Q: The target is an acetyltransferase from Enterobacteriaceae: MRVAVINAQPVGFISRIEHYIDMLFVDPEYTRRGVASALLIPLIKSESELTVDASITAKPFFERYGFQTVKQQRVECRGAWFTNFSMRYKPQH

The starting nanobody, numbered sequentially, is: QLQLVESGGGLVQAGGSMRLSCAASRNSDFVYLGWHRQAPGKQRELVAKIILDLPYYADSVKGRFTISRDNTKNTVYLQMNSLKVEDTAVYYCAAVDSLYGQLYWGQGTQVTVSS

Predicted complex (target, then binder):
């Protein structure tokens, strides 16, 4: 896990399991300040492949950094259904 | 769909106390729980948040307000003490779901502090 800190407070974090990004969070007060980019870029530089299941809201962010949608899917969790996008980053196409 | 429902707002005299509640409509793990407020003619501002199990407060409410959550993590509270007229606002609950990182907002509850 990698944590972004501003003025001694956490404002975002990224975590992964192997090549799968399982969490990218940015504090709503700190959107559009480059926090998500600062968390993601080191992973892109260090890995040959990354995958993520992105929300509708997060999808454009990952696309900007070279992730491509593999499929749209509905996922059941705790009795509810969610739409998300399975996405992959690979430095070479 | 997940809904956040605020309650506990109303009219209170300056110097008084009030507790706001925000209940999630279903069980979910939240990585972010927060209270924001919007006074008339102003932009919405952070009041208090819990991120990575650590509370943070805006300078204007430190020492007077306390954010907490219950053991089920389905409900977040804002205890407001020593209320001032400038605390008058619509208070909104916000949460981010750990599963998909989705941000949810409640409908808001009015808090009015009279002198």
């Amino acid at each position: 896990m990698r944590v972004a800190v501003i003025n001694a407070q956490p404002v975002g974090f990224i975590s992964r399991i192997e090549h799968y990004i399982d969490m990218l969070f940015v504090d709503p007060e700190y959107t559009r300040r480059g926090v998500a980019s600062a968390l993601l870029i080191p992973l892109i530089k260090s890995e040959s492949e990354l995958t993520v299941d992105a929300s509708i809201t997060a999808k454009p962010f990952f696309e900007r950094y070279g992730f491509q949608t593999v499929k749209q899917q509905r996922v059941e969790c705790r009795g509810a259904w969610f739409t998300n996008f399975s996405m992959r980053y690979k430095p070479q196409h | 769909q997940l809904q956040l429902v605020e309650s506990g707002g109303g009219l209170v005299q300056a110097g008084g106390s009030m507790r706001l509640s925000c209940a999630a409509s279903r069980n979910s793990d939240f990585v972010y729980l927060g209270w924001h407020r919007q006074a008339p003619g102003k932009q919405r501002e952070l009041v208090a948040k819990i991120i990575l199990d650590l509370p943070y407060y805006a300078d204007s409410v430190k020492g007077r307000f306390t954010i907490s959550r219950d053991n089920t993590k389905n409900t977040v509270y804002l205890q407001m003490n020593s209320l001032k007229v400038e605390d008058t606002a619509v208070y909104y609950c916000a949460a981010v779901d750990s599963l998909y990182g989705q941000l949810y907002w409640g409908q808001g509850t009015q808090v009015t502090v009279s002198s």

A: All structures and binding outcomes here are computed, and none comes from a measurement.

Q: What does the replacement Y100Q do in the binder's CDR3?

A: Y100 has no contacts to go by, since the starting design cannot be placed reliably. The replacement is a predicted gain and is kept. Q100 rests against target F82, so a slimmer, polar side chain may fit here better than a ring.

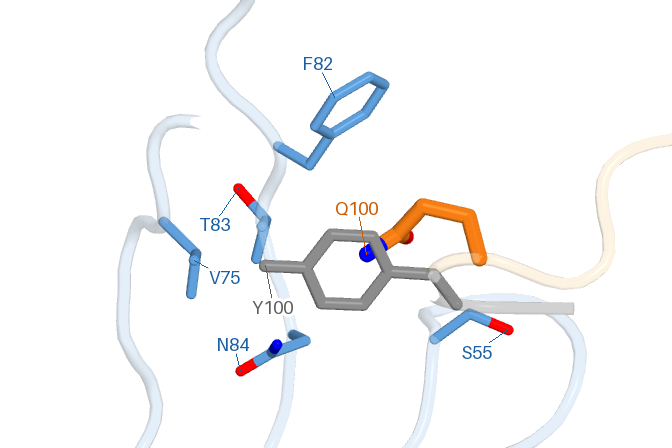
Y100Q near target S55, F82 and T83, with the old side chain gray, the new one orange and target residues blue. The close-ups each come from a single predicted structure, whose polar contacts are dashed; some don't hold up in repeat predictions, and the text doesn't count them.

Q: What about L103D, in the same loop?

A: L103 lies against target P28. Computed binding goes down, so leucine stays. The design loses its defined position, perhaps because a charged aspartate is a poor partner for proline's nonpolar ring.

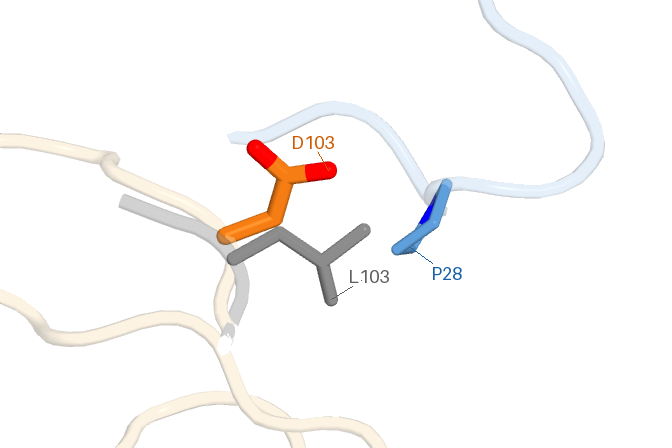
L103D with target P28.

Q: And L52Y, in CDR2?

A: L52 touches target M1, V3 and F13. This design is expected to be a stronger binder and becomes the best so far. Y52 keeps M1 and F13. Binder K49 gains contact with target Q9 and a hydrogen bond to the P10 backbone, and binder I51 meets target V11, while binder H36 leaves target E29. The benefit may come from reseating the whole loop.

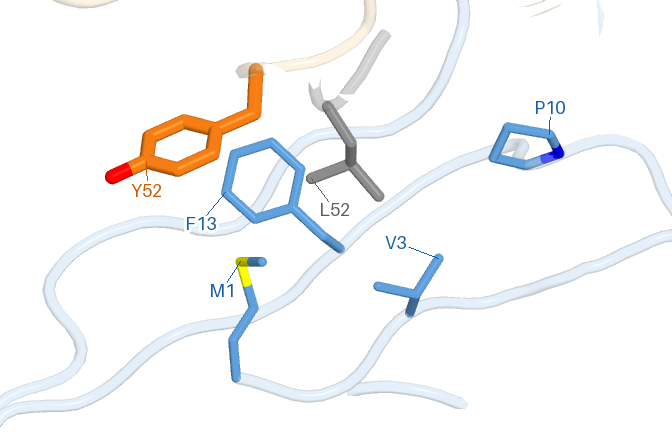
L52Y among target M1, V3, P10 and F13.

Q: How does D29I/Y52L compare?

A: D29, in CDR1, forms a salt bridge with target R78, and Y52 touches target M1 and F13. The pair is a predicted loss and is dropped. Binder I29 and N27 lie against R78, and L52 meets target V3, P10 and F13. However, K49 loses its two recent contacts, and binder L54 leaves V3. That suggests poorer CDR2 seating, though either replacement could be responsible.

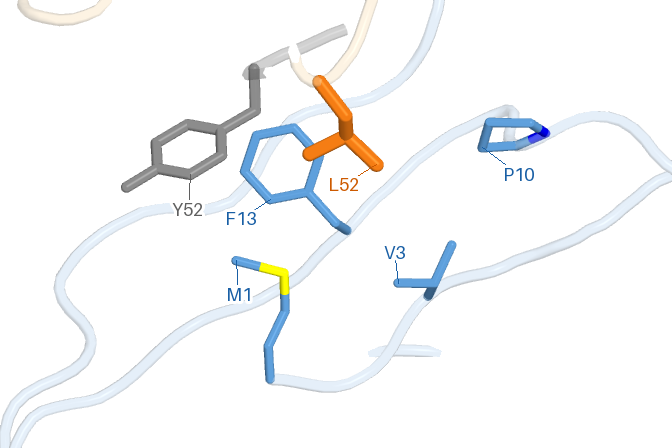
Y52L with target M1, V3, P10 and F13.

Q: What happens with D29A/V31L, both in CDR1?

A: D29 pairs with target R78, while V31 sits against target M23 and F25. Computed binding is about level, and neither replacement is kept. A29 has no lasting contact and L31 retains valine's partners, while binder I51 reaches target D27 and binder L54 reaches target P10. The salt bridge is apparently dispensable, or its loss is offset.

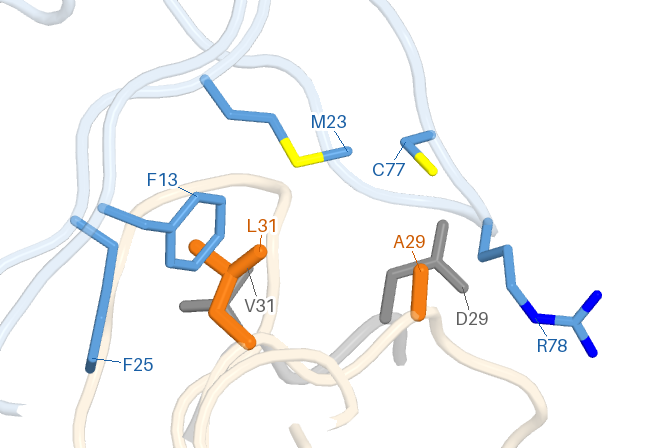
D29A/V31L with target M23, F25 and R78.

Q: What does Y52F do?

A: Y52 rests on target M1 and F13. By the model, this design is far less likely to bind, so tyrosine stays. No dependable placement emerges. Only a hydroxyl is removed, and it has no identified hydrogen bond, so the contacts do not explain this result.

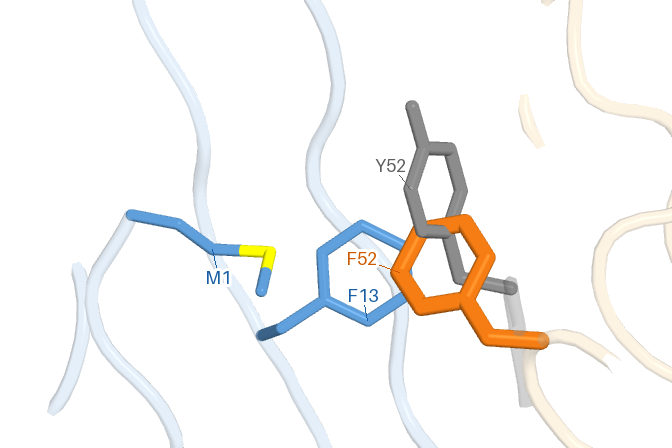
Y52F beside target M1 and F13.

Q: And K49L, also in CDR2?

A: K49 lies against target Q9, hydrogen bonds to it and to the P10 backbone, and forms a salt bridge with target D27. The predicted loss is large, and the replacement is discarded. The binder has no settled position, plausibly because leucine can make none of those polar bonds.

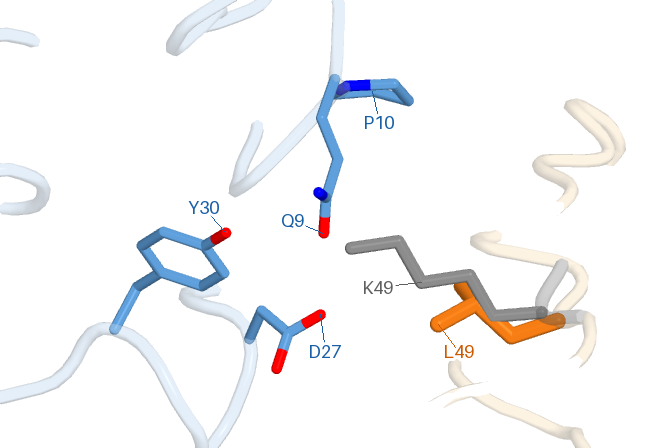
K49L laid onto the earlier design's pose, with target Q9, P10 and D27.

Q: How does Y56T fare?

A: Y56, in CDR2, covers target Q9 and P10. Computed binding drops sharply, so Y56 remains. The docking becomes uncertain, and threonine is probably too short to cover the surface that the ring does.

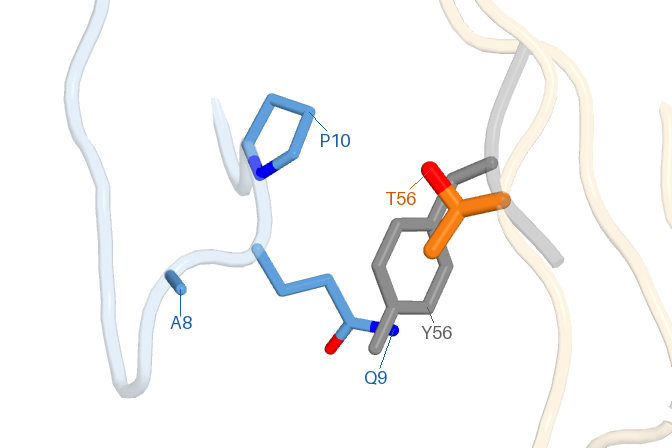
Y56T with target A8, Q9 and P10.

Q: What about V31D?

A: V31 contacts target M23 and F25. The design is about as likely to bind, by the model, and valine is retained. D31 touches target F13 and F25, and binder I51 picks up target D27. Tolerance of a charge suggests that position 31 is partly exposed to water.

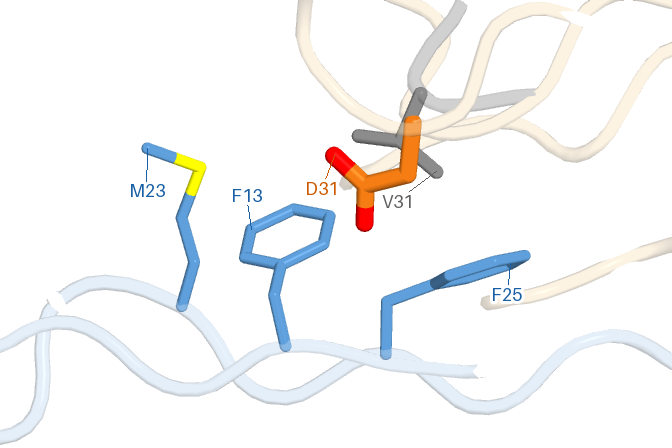
V31D beside target F13, M23 and F25.

Q: What comes of K49S?

A: K49 bonds to target Q9, P10 and D27. This design is expected to be a much weaker binder and is set aside. It cannot be placed with confidence. Serine is polar, yet fares like leucine, suggesting that lysine's reach and positive charge are what count.

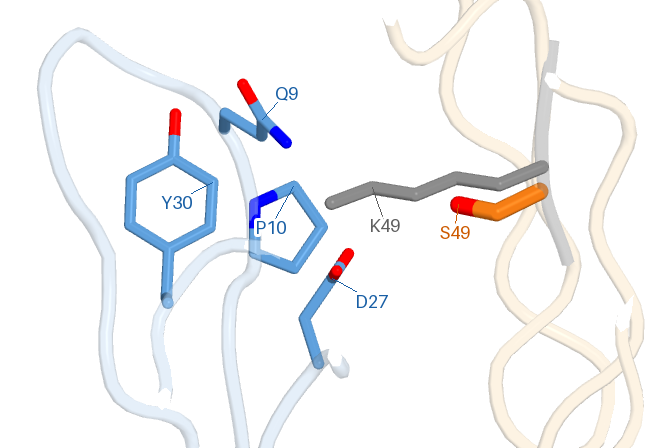
K49S with target Q9, P10 and D27.

Q: And V31L by itself?

A: V31 lies on target M23 and F25. There is no clear predicted change, so valine stays. L31 touches the same pair, and its extra carbon seems to add nothing. This also suggests that D29A was close to neutral in the earlier pairing.

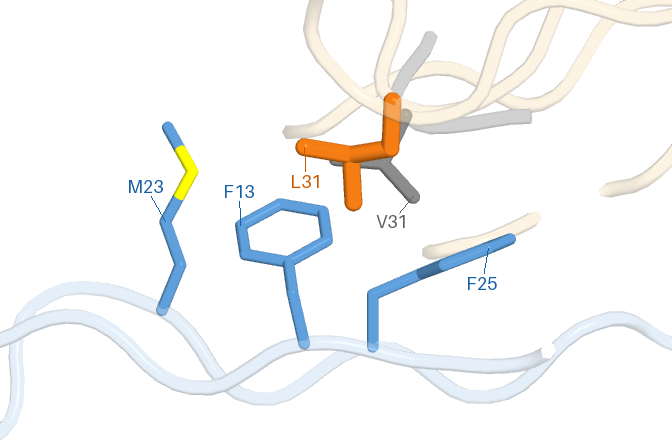
V31L beside target F13, M23 and F25.

Q: What does G101L do in CDR3?

A: G101 has no consistent contact with the target. Computed binding goes up, and L101 joins Q100 and Y52 in the best design so far. Leucine reaches target M23, probably adding nonpolar packing where glycine has no side chain to offer.

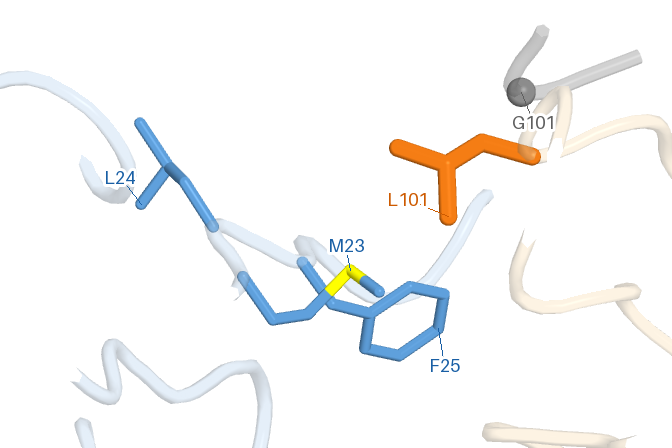
G101L with target M23, L24 and F25.

Q: How about R26Y/V96W?

A: R26, in CDR1, sits near the like charge of target R78, and V96, in CDR3, fits against target F25 and P28. The pair brings a large predicted loss and is dropped. No reliable binding arrangement remains. Tryptophan may be too bulky for valine's space, but the two effects cannot be separated.

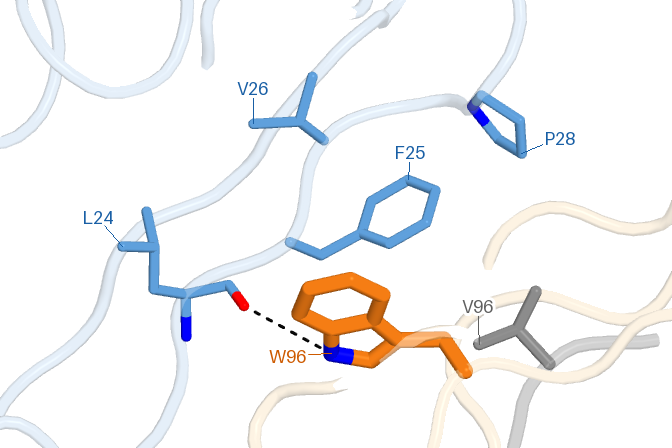
V96W near target F25 and P28.

Q: And S28A, in CDR1?

A: S28 only grazes target R78. Computed binding is essentially unchanged, and serine stays. A28 makes the same glancing contact, so the hydroxyl appears to contribute little.

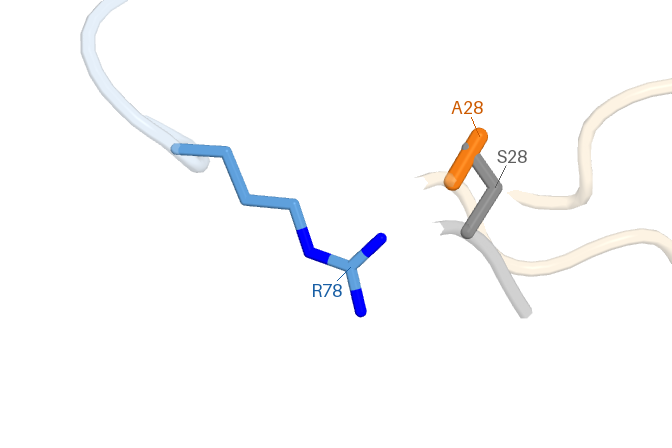
S28A with target R78.

Q: What happens with Y52L/Y56R?

A: Y52 touches target M1 and F13, and Y56 covers target Q9 and P10. The model makes this design much less likely to bind, so both tyrosines remain. L52 keeps only F13, and R56 only Q9. Binder I51 gains target D27, but binder K49 loses its hold on Q9 and P10. The rings may help position that lysine, though their separate shares are unknown.

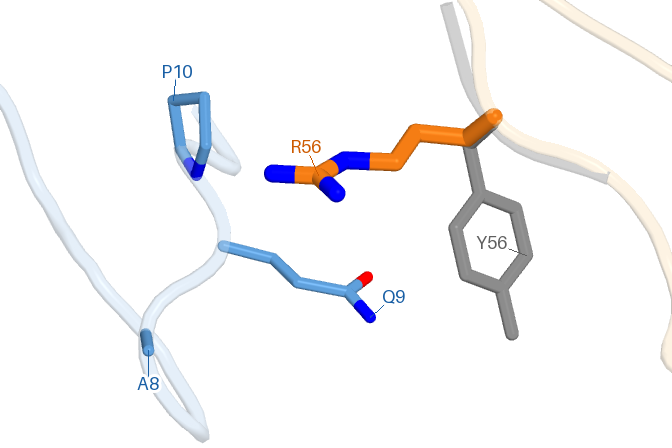
Y56R with target A8, Q9 and P10, the old binder laid onto the new pose.

Q: What about S28W/L99Y?

A: S28 brushes target R78, and L99, in CDR3, touches target C77. This is a predicted gain, and both replacements are carried forward. W28 and Y99 each meet target F82, and Y99 keeps C77. New hydrogen bonds join binder N27 to R78 and binder Q100 to the backbone of target T83. Aromatic packing around F82 may steady both loops, with the credit belonging to the pair.

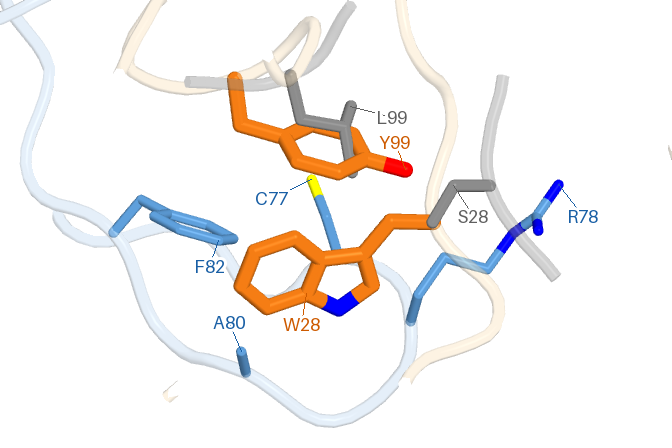
S28W/L99Y with target C77, R78, A80 and F82.

Q: And Q100N?

A: Q100 rests on target F82 and hydrogen bonds to the T83 backbone. Computed binding falls steeply, so glutamine stays. N100 makes no persistent contact, binder N27 loses a hydrogen bond to target R78, and binder W28 leaves F82. One carbon shorter, asparagine probably cannot reach as far, which may loosen its neighbors too.

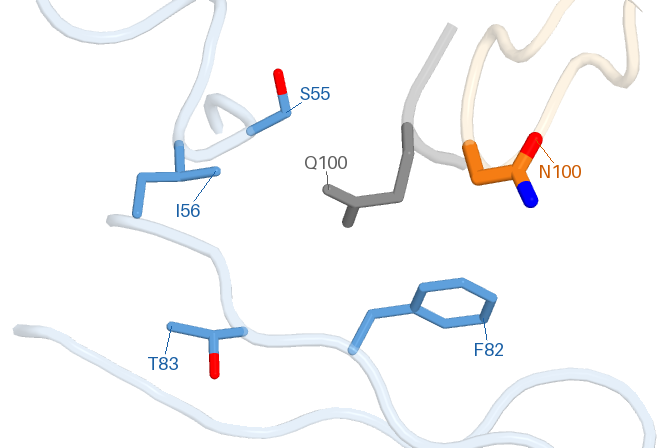
Q100N near target S55, I56, F82 and T83.

Q: Which design is best overall?

A: The one carrying S28W/L52Y/L99Y/Y100Q/G101L, which has a confidently modelled interface and is expected to be a far stronger binder than the start: QLQLVESGGGLVQAGGSMRLSCAASRNWDFVYLGWHRQAPGKQRELVAKIIYDLPYYADSVKGRFTISRDNTKNTVYLQMNSLKVEDTAVYYCAAVDSYQLQLYWGQGTQVTVSS

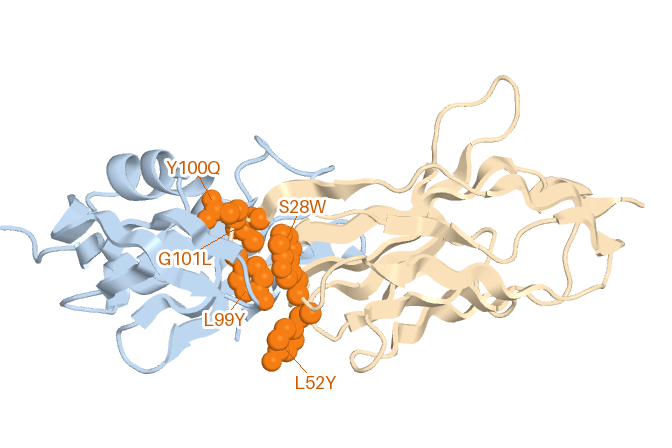
The whole final complex, with the target pale blue, the binder pale orange and side chains that differ from the start as orange spheres.

Q: What does this target want from a binder?

A: In CDR2, the predictions favor a long, positive side chain at 49, where lysine links target Q9, P10 and D27. They also favor tyrosine at 52, against target M1 and F13, and at 56, over Q9 and P10.

Around target F82, they favor the aromatic pair W28 and Y99, along with glutamine at 100 to reach the target's T83 backbone. Leucine is preferred to glycine at 101, although its contact with target M23 is not evident in the final complex. Binder I51, Y32, V96 and L103 supply nonpolar packing across target V11, F13, F25 and P28. Binder positions 29 and 31 look more forgiving, accepting alanine at the first and leucine or aspartate at the second.

The predictions argue against leucine or serine at 49, leucine or even phenylalanine at 52, threonine at 56, a shorter amide at 100, a negative charge at 103 and, less certainly, a bulky ring at 96.